# Substitutions in an antibody Fv directed at a Chloroflexota transcriptional regulator

Target, a transcriptional regulator from a Chloroflexota bacterium (possibly a single domain): MRRPAYNRTDFDHFARVLIGRWEFAVELQARWESFDGEQHAVLTEDWPVNNDIHQNLADYVAGHELTEDQEAQWSKLNKLVAEHTEALRKMGYRVRIPKVGKERAVA

Starting Fv: VH: EVQLVESGGGLVQPGGSLRLSCAASGFTLSYYPMHWVRQAPGKGLEWVAYIYAFFNKKDYADSVKGRFTISADTSKNTAYLQMNSLRAEDTAVYYCARKLDEDYAFPAAGFEYWGQGTLVTVSS VL: DIQMTQSPSSLSASVGDRVTITCRASQDIFSFLAWYQQKPGKAPKLLIYSADTLQSGVPSRFSGSGSGTDFTLTISSLQPEDFATYYCQQGFGIRRTFGQGTKVEIK

Structure prediction before any mutation:
């Protein structure tokens, strides 16, 4: 389910949320083999929510000038994503990289 | 100041229904997973359900699945627990709870905020 | 679900005693463990989160330790207001589970 366009408060809140969820998933990597299949399913099943958050943050960035704090959070998120997407995909996370800029046309 | 206020408890016969409310103030309810936790008289704490209203995500404990429905009205900043087909073992004080602010990064932090609780008694 | 086993179920202690309560998780929960105090007729009160981090306003005689599956709550010098029931709670997944509780009684 797509969310309405983010305002500033939404961006500030969900940037922090998404960074935390990436950091948590990265932490799980070291211990992934110690979890059973049920735990793997529970941990990965909600990741599409995070893809939606990521897309909405990207849409906000495309349409707004960011504050200093927002720039720092956006940069931190992009670094986590660049460094860890392949590893999370191997763990079973359905990671989708958002379309940047105005490339939201139906295709 | 964050506050949670439960209401809607009462006496009901087995097979009956009740709807509990958790009215939130001091924060946007839909931004946080909101949880229901219950405690039967003289017993421990039991997690019941959660709703993450912004994303329309919810889940239930096996003991209530199929009988209880969690929902939220974001315009009223309130979460609800609809309890149907009530049984004697559902008798408990029901609390709503929310996680710590500092724990944005983790989906599963401790509950800093609790309401006062509302008593549900299921008895003939 | 992750099972949480507390030990002991109850204990009797005197003011000034050192009290230790343990909690074991059925699987690795890293440090996602909280401790609560509950007095009759009241909602639970958060004491410790992330296994070892003291919540604001909680006296320093309370401490937590552990990671993985084995966790400990310690009260270094029991005070009259500490007679209560204590619960651990895993916070690793969104579906939370609690230990069965430990009642601390005055001797």
């Amino acid at each position: 389910m797509r969310r309405p366009a983010y305002n500033r408060t939404d961006f500030d809140h969900f940037a922090r949320v998404l960074i935390g969820r990436w950091e948590f998933a990265v932490e799980l990597q070291a211990r992934w083999e110690s979890f059973d299949g049920e735990q793997h399913a529970v941990l990965t099943e909600d990741w599409p929510v995070n893809n939606d958050i990521h897309q909405n943050l990207a849409d906000y960035v495309a349409g707004h000038e960011l504050t200093e704090d927002q720039e720092a959070q956006w940069s931190k998120l992009n670094k986590l994503v660049a460094e860890h997407t392949e590893a999370l995909r191997k763990m079973g996370y359905r990671v989708r990289i958002p379309k940047v800029g105005k490339e939201r046309a139906v295709a | 100041e964050v506050q949670l206020v439960e209401s809607g408890g009462g006496l009901v016969q087995p097979g009956g229904s009740l709807r509990l409310s958790c009215a939130a103030s001091g924060f946007t309810l839909s931004y946080y997973p909101m949880h229901w936790v219950r405690q039967a008289p003289g017993k421990g704490l039991e997690w019941v359900a959660y709703i993450y209203a912004f994303f329309n995500k919810k889940d239930y404990a096996d003991s209530v699945k199929g009988r209880f429905t969690i929902s939220a009205d974001t315009s009223k900043n309130t979460a609800y627990l609809q309890m149907n087909s009530l049984r004697a073992e559902d008798t408990a004080v029901y609390y709503c709870a929310r996680k710590l602010d500092e724990d944005y990064a983790f989906p599963a932090a401790g509950f800093e905020y609790w309401g006062q609780g509302t008593l549900v008694t299921v008895s003939s | 679900d992750i099972q949480m086993t507390q030990s002991p179920s109850s204990l009797s202690a005197s003011v000034g005693d050192r009290v230790t309560i343990t909690c074991r998780a059925s699987q690795d929960i890293f440090s996602f463990l909280a401790w609560y105090q509950q007095k009759p007729g009241k909602a639970p009160k958060l004491l410790i989160y992330s296994a070892d981090t003291l919540q604001s306003g909680v006296p320093s005689r309370f401490s937590g330790s552990g990671s993985g599956t084995d966790f400990t709550l310690t009260i270094s010098s029991l005070q009259p207001e500490d007679f209560a029931t204590y619960y651990c709670q895993q916070g690793f997944g969104i579906r939370r589970t609690f230990g069965q509780g430990t009642k601390v009684e005055i001797k």

The site is mostly helical. The heavy chain covers target T9, D10, H13, F14 and R21 and reaches D46, V49 and I53. The light chain meets target R31, F35, Q39 and L43, and both chains touch F24. Numbering is sequential along each chain, with no antibody scheme applied.

All structures and effects on binding are computed predictions, not measurements. Each candidate is made from and compared with the best design so far, called the reference.

## 1. Heavy-chain Y31→L + Y52→K

Heavy-chain Y31 lies against target T9, D10, H13 and F14 and hydrogen-bonds to D10, while heavy-chain Y52 hydrogen-bonds to target R21. With both substitutions, the predicted hold on the target loosens, and the reference stands. No reliable pose emerges. Leucine cannot replace the hydroxyl bond, and lysine may be repelled by R21, so either could be responsible.

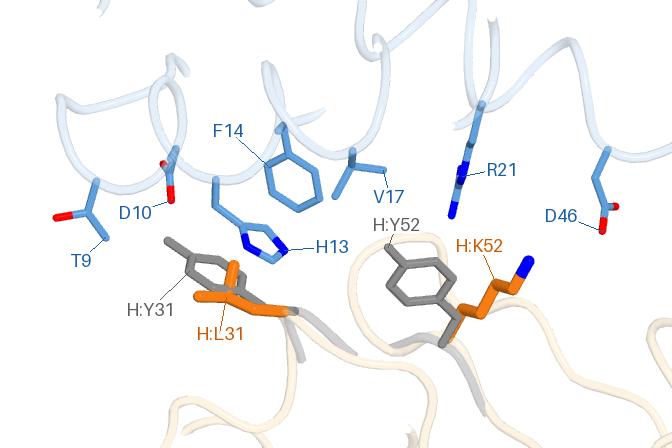
Heavy-chain Y31→L + Y52→K overlaid on the reference pose, with old side chains gray, new ones orange and target residues, including D10, H13, F14 and R21, blue. Throughout, dashed lines are the polar contacts of just the one model drawn; some don't hold up in repeat predictions, and the text doesn't count them.

## 2. Heavy-chain Y31→N + Y104→M

Heavy-chain Y31 has its contacts around target D10, whereas Y104 only grazes target V17. The variant is predicted to perform worse than the reference and is dropped. Its pose is uncertain. Losing the broad ring at position 31 is a plausible cause, although the methionine may contribute.

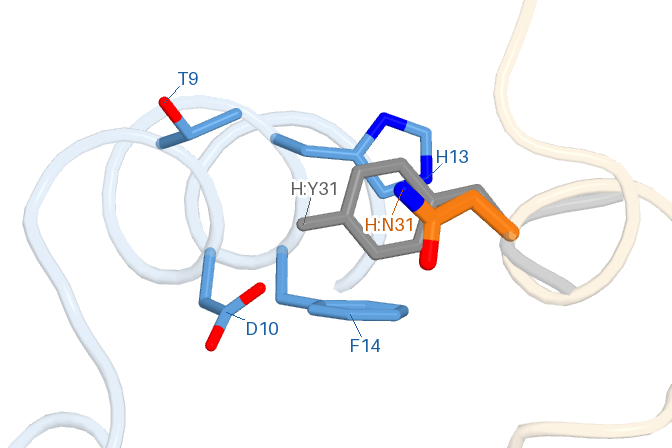
Heavy-chain Y31→N overlaid on the reference pose, beside target T9, D10, H13 and F14.

## 3. Heavy-chain Y52→F

This substitution removes only the hydroxyl that bonds to target R21. Should it be adopted, the target is expected to be held more weakly, so tyrosine stays. The complex cannot be placed with confidence, but the result suggests that a bare phenyl ring is insufficient here.

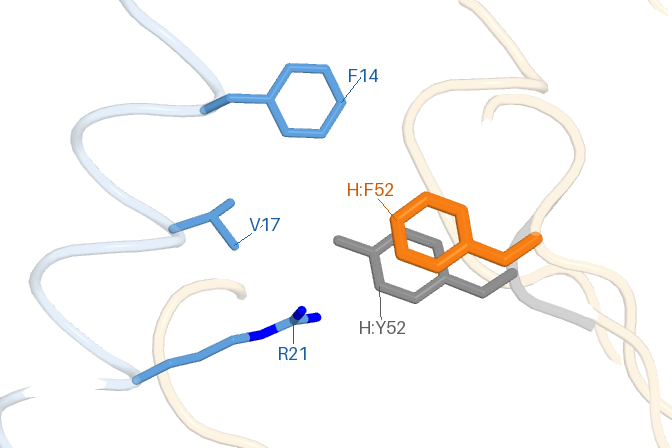
Heavy-chain Y52→F beside target F14, V17 and R21.

## 4. Light-chain F30→L

Light-chain F30 rests against target R31 and F35. According to the model, leucine likely enhances binding by a large margin, and this candidate becomes the reference. L30 touches the same two residues, so the contacts do not explain the gain. A smaller, branched side chain may simply fit better.

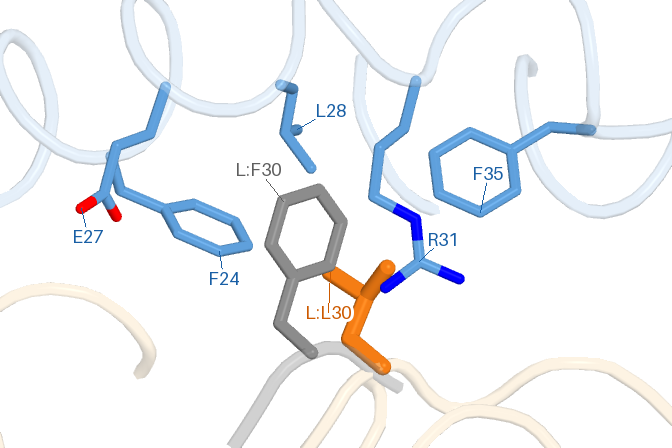
Light-chain F30→L among target F24, E27, L28, R31 and F35.

## 5. Heavy-chain K57→Y + Y104→W

Heavy-chain K57 forms a salt bridge with target D46 and touches V49. In the current reference, heavy-chain Y104 lies on target R16 and V17 and hydrogen-bonds to R16. The pair is predicted to reduce affinity sharply and is discarded.

Y57 keeps V49 but trades the salt bridge for a hydrogen bond to target D52. W104 merely brushes target R21, and heavy-chain Y32 leaves target H13. Both substitutions remove polar contacts, so neither can be singled out.

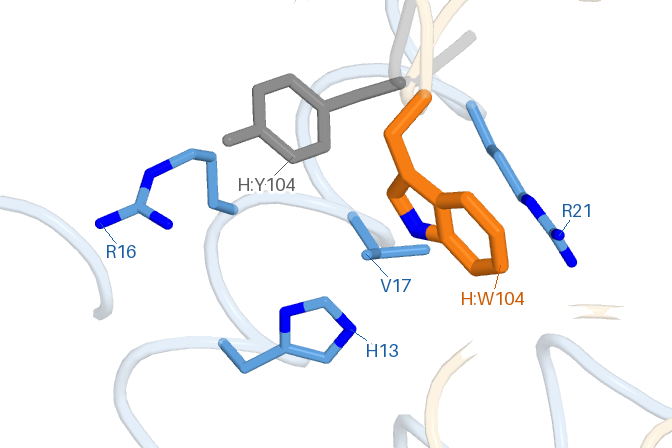
Heavy-chain Y104→W with target H13, R16, V17 and R21.

## 6. Heavy-chain F55→L + F106→Y

Heavy-chain F55 sits in a hydrophobic patch of target F14, V49 and I53, while F106 skims target F24. With these substitutions, the modelled grip loosens, and neither is kept.

L55 retains V49 and I53 but loses F14, which heavy-chain Y52 now touches. Y106 meets target R21, and light-chain F92 loses target Q39. Leucine may be too short to span the patch, though its effect is not isolated.

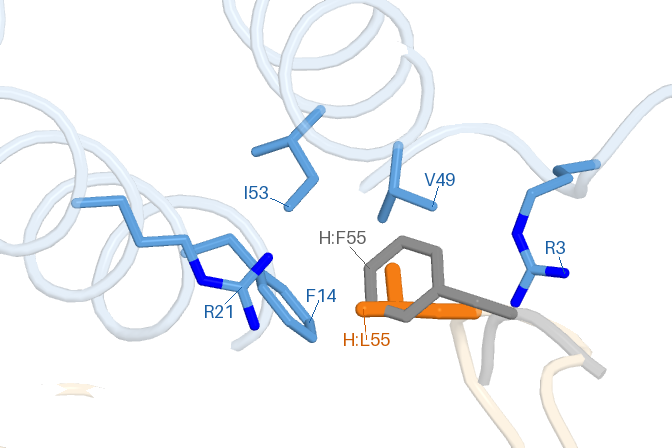
Heavy-chain F55→L near target F14, V49 and I53.

## 7. Heavy-chain Y52→W

In the reference, heavy-chain Y52 now makes only marginal contact with target F14 and R21. The tryptophan variant is predicted to perform better and is carried forward. W52 presses against target R21 and V49, and heavy-chain F106 also gains R21. The larger indole probably reaches surface that neither tyrosine nor phenylalanine covers well.

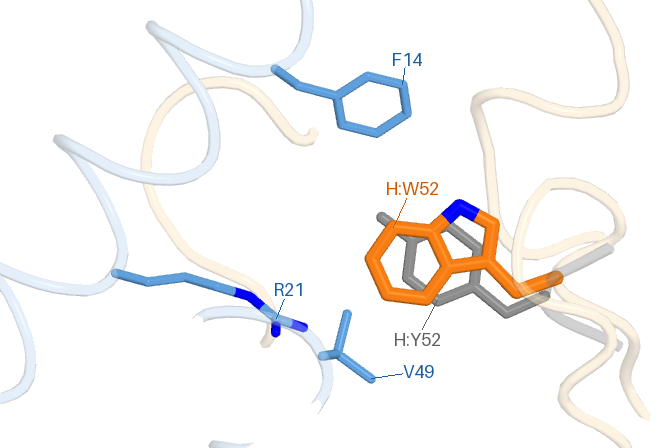
Heavy-chain Y52→W with target F14, R21 and V49.

## 8. Heavy-chain F106→G + light-chain F92→L

Heavy-chain F106 contacts target R21, and light-chain F92 covers target Q39, V42 and L43. Should both substitutions be adopted, the target is expected to be held about equally tightly, so the reference stands.

G106 has no persistent contact, L92 moves to target F24, and light-chain D28 gains target R31. Either both rings are dispensable or the effects offset each other.

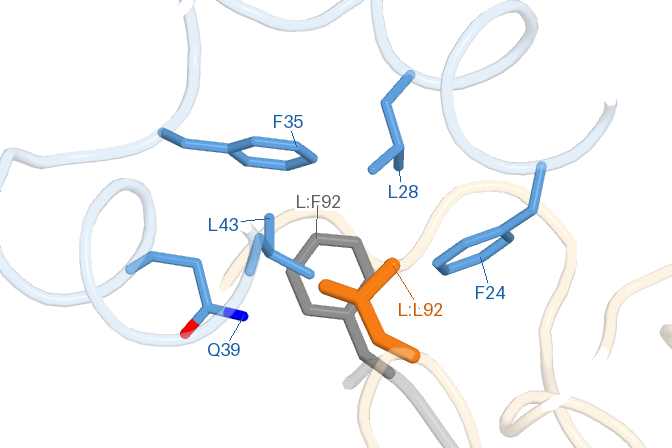
Light-chain F92→L, with the reference overlaid on the new pose, among target F24, F35, Q39 and L43.

## 9. Light-chain I94→L

Light-chain I94 only just reaches target D46. The model indicates that leucine likely diminishes binding greatly, and isoleucine is retained. L94 touches D46 just as lightly, and heavy-chain F106 gains target F24. These contacts leave the large penalty unexplained.

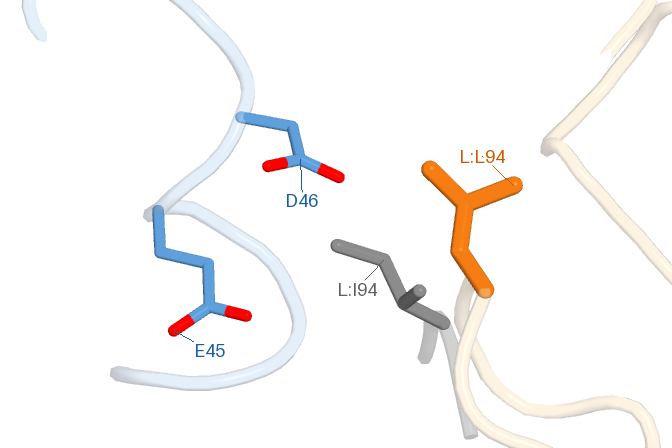
Light-chain I94→L beside target E45 and D46.

## 10. Heavy-chain P107→A

Heavy-chain P107 rests on target F24. Alanine is predicted to roughly preserve affinity, and the reference is unchanged. A107 keeps F24, while heavy-chain A105 gains target G20 and light-chain D28 gains target R31. The proline ring therefore appears inessential.

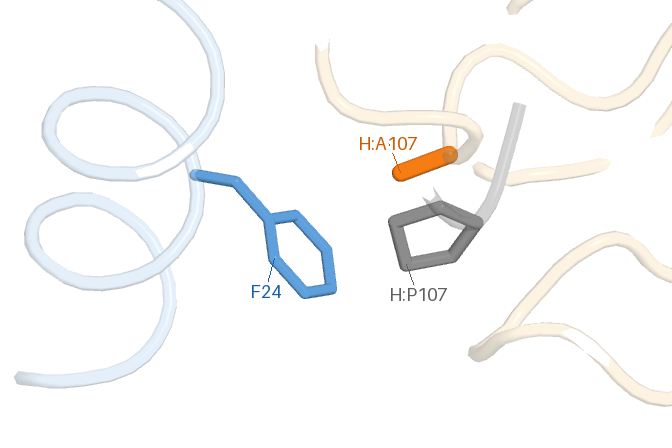
Heavy-chain P107→A beside target F24.

## 11. Heavy-chain F55→K + E102→D

Heavy-chain F55 spans target F14, V49 and I53, whereas E102 has no stable target contact. With this pair, the predicted hold loosens greatly, and the candidate is rejected. No dependable pose is obtained. Placing a charge in a hydrophobic patch is the likelier cause, but an effect of aspartate on the loop is not excluded.

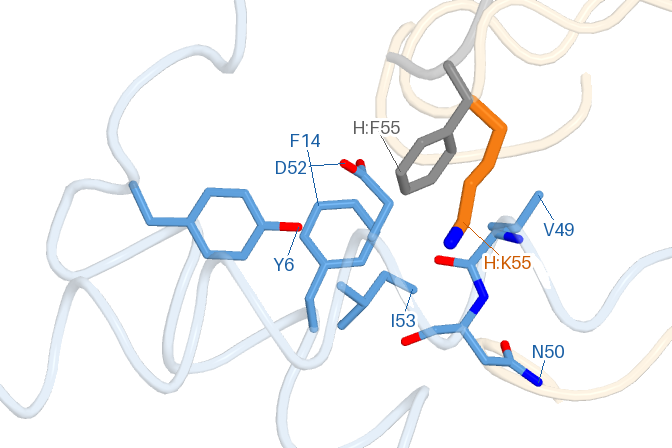
Heavy-chain F55→K overlaid on the reference pose, near target F14, V49, D52 and I53.

## 12. Heavy-chain Y31→F + D103→W

Heavy-chain Y31 hydrogen-bonds to both the side chain and backbone of target D10, while D103 makes no lasting target contact. The variant is predicted to perform far worse than the reference and is set aside. Its placement is unresolved. Phenylalanine lacks the hydroxyl that suits D10, although the bulky tryptophan could also disturb its own loop.

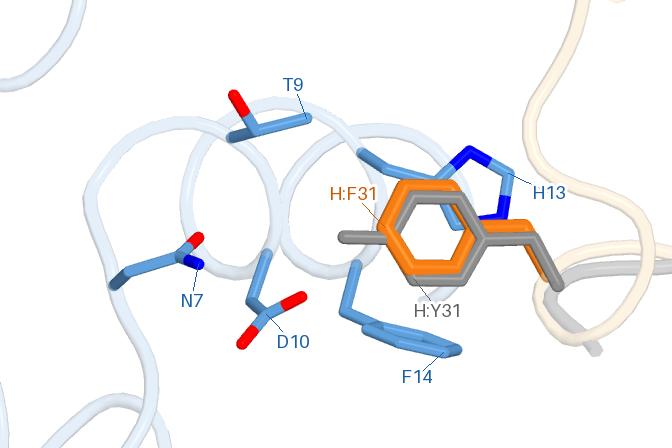
Heavy-chain Y31→F with target N7, T9, D10, H13 and F14.

## 13. Heavy-chain F54→W + light-chain F92→L

Heavy-chain F54 lies against target Y6, D10 and F14, and light-chain F92 against target Q39, V42 and L43. With both substitutions adopted, the target is expected to be held more tightly, and they enter the reference.

W54 keeps those partners and adds target R3, while L92 again shifts to target F24. The neutral result of candidate 8, which also carries L92, hints that the larger ring helps, but neither substitution is tested alone.

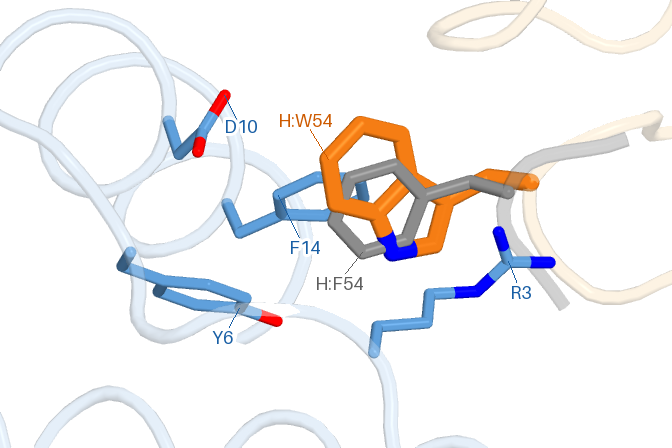
Heavy-chain F54→W with target R3, Y6, D10 and F14.

## 14. Heavy-chain F55→N + Y104→F

Heavy-chain F55 still covers target F14, V49 and I53, and Y104 lies along target H13, R16 and V17. By the model's account, the pair likely diminishes binding severely, and it is not retained.

N55 only grazes target R3 and V49, and F104 only target G20 and R21. Heavy-chain W52 changes partners, heavy-chain Y31 loses its bond to the target D10 backbone, and light-chain L30 loses target L28. Poorer packing at both substituted sites may unsettle the wider interface.

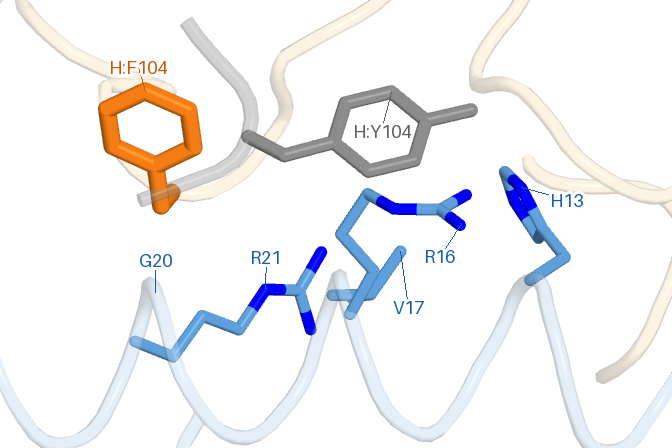
Heavy-chain Y104→F with target H13, R16, V17, G20 and R21.

## 15. Heavy-chain P107→W + light-chain F32→Y

Both original residues contact target F24. Compared with the reference, the pair is predicted to enhance affinity and is kept.

Both new residues retain F24. W107 adds target R21, Y32 hydrogen-bonds to target E27, and heavy-chain F106 gains target V17. The added surface, the new bond or both may account for the gain.

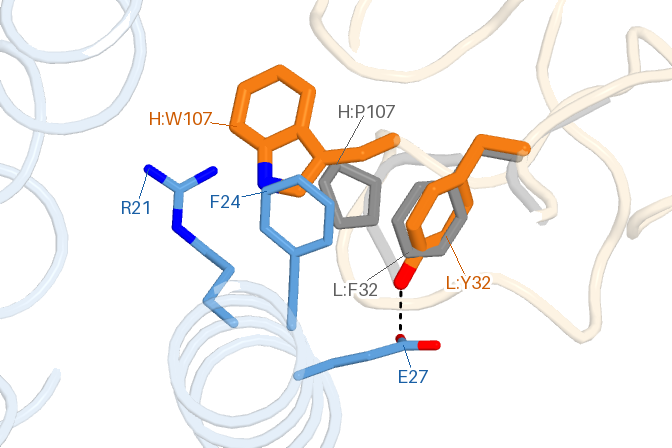
Heavy-chain P107→W + light-chain F32→Y with target R21, F24 and E27.

## Resulting design and target preferences

Candidate 15 is the best overall, with a confidently modelled interface and far better predicted binding than the start. It carries heavy-chain Y52→W + F54→W + P107→W and light-chain F30→L + F32→Y + F92→L.

Final Fv: VH: EVQLVESGGGLVQPGGSLRLSCAASGFTLSYYPMHWVRQAPGKGLEWVAYIWAWFNKKDYADSVKGRFTISADTSKNTAYLQMNSLRAEDTAVYYCARKLDEDYAFWAAGFEYWGQGTLVTVSS VL: DIQMTQSPSSLSASVGDRVTITCRASQDILSYLAWYQQKPGKAPKLLIYSADTLQSGVPSRFSGSGSGTDFTLTISSLQPEDFATYYCQQGLGIRRTFGQGTKVEIK

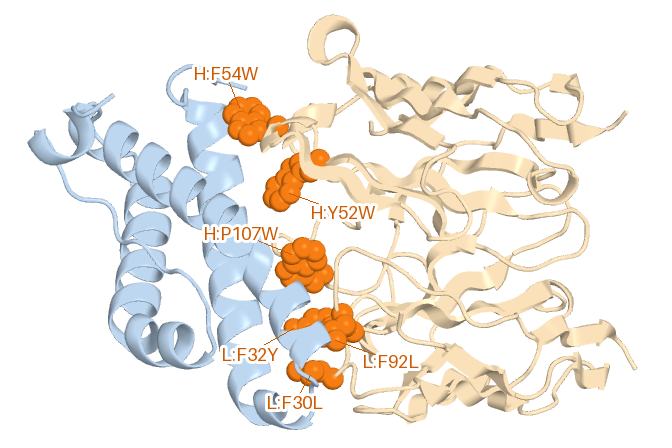
The final complex, with the target pale blue, the binder pale orange and side chains that differ from the start as orange spheres.

The predictions favor an aromatic heavy-chain surface: Y31 with its hydroxyl at target D10, F55 across target F14, V49 and I53, and Y104 along target R16 and V17. Tryptophan suits heavy-chain positions 52 and 107 beside target R21, and position 54 beside target Y6 and F14. Heavy-chain K57 supplies a positive charge opposite target D46.

On the light chain, they favor leucine at 30 against target R31 and F35, tyrosine at 32 for target F24 and E27, and isoleucine at 94, with leucine accommodated at 92. The evidence is most direct for heavy-chain 52 and light-chain 30 and 94, since the other preferences rest on paired substitutions.

The predictions disfavor phenylalanine at heavy-chain 52 and leucine at light-chain 94. Less directly, they also argue against smaller or charged residues at heavy-chain 55 and against replacing heavy-chain Y31, K57 or Y104.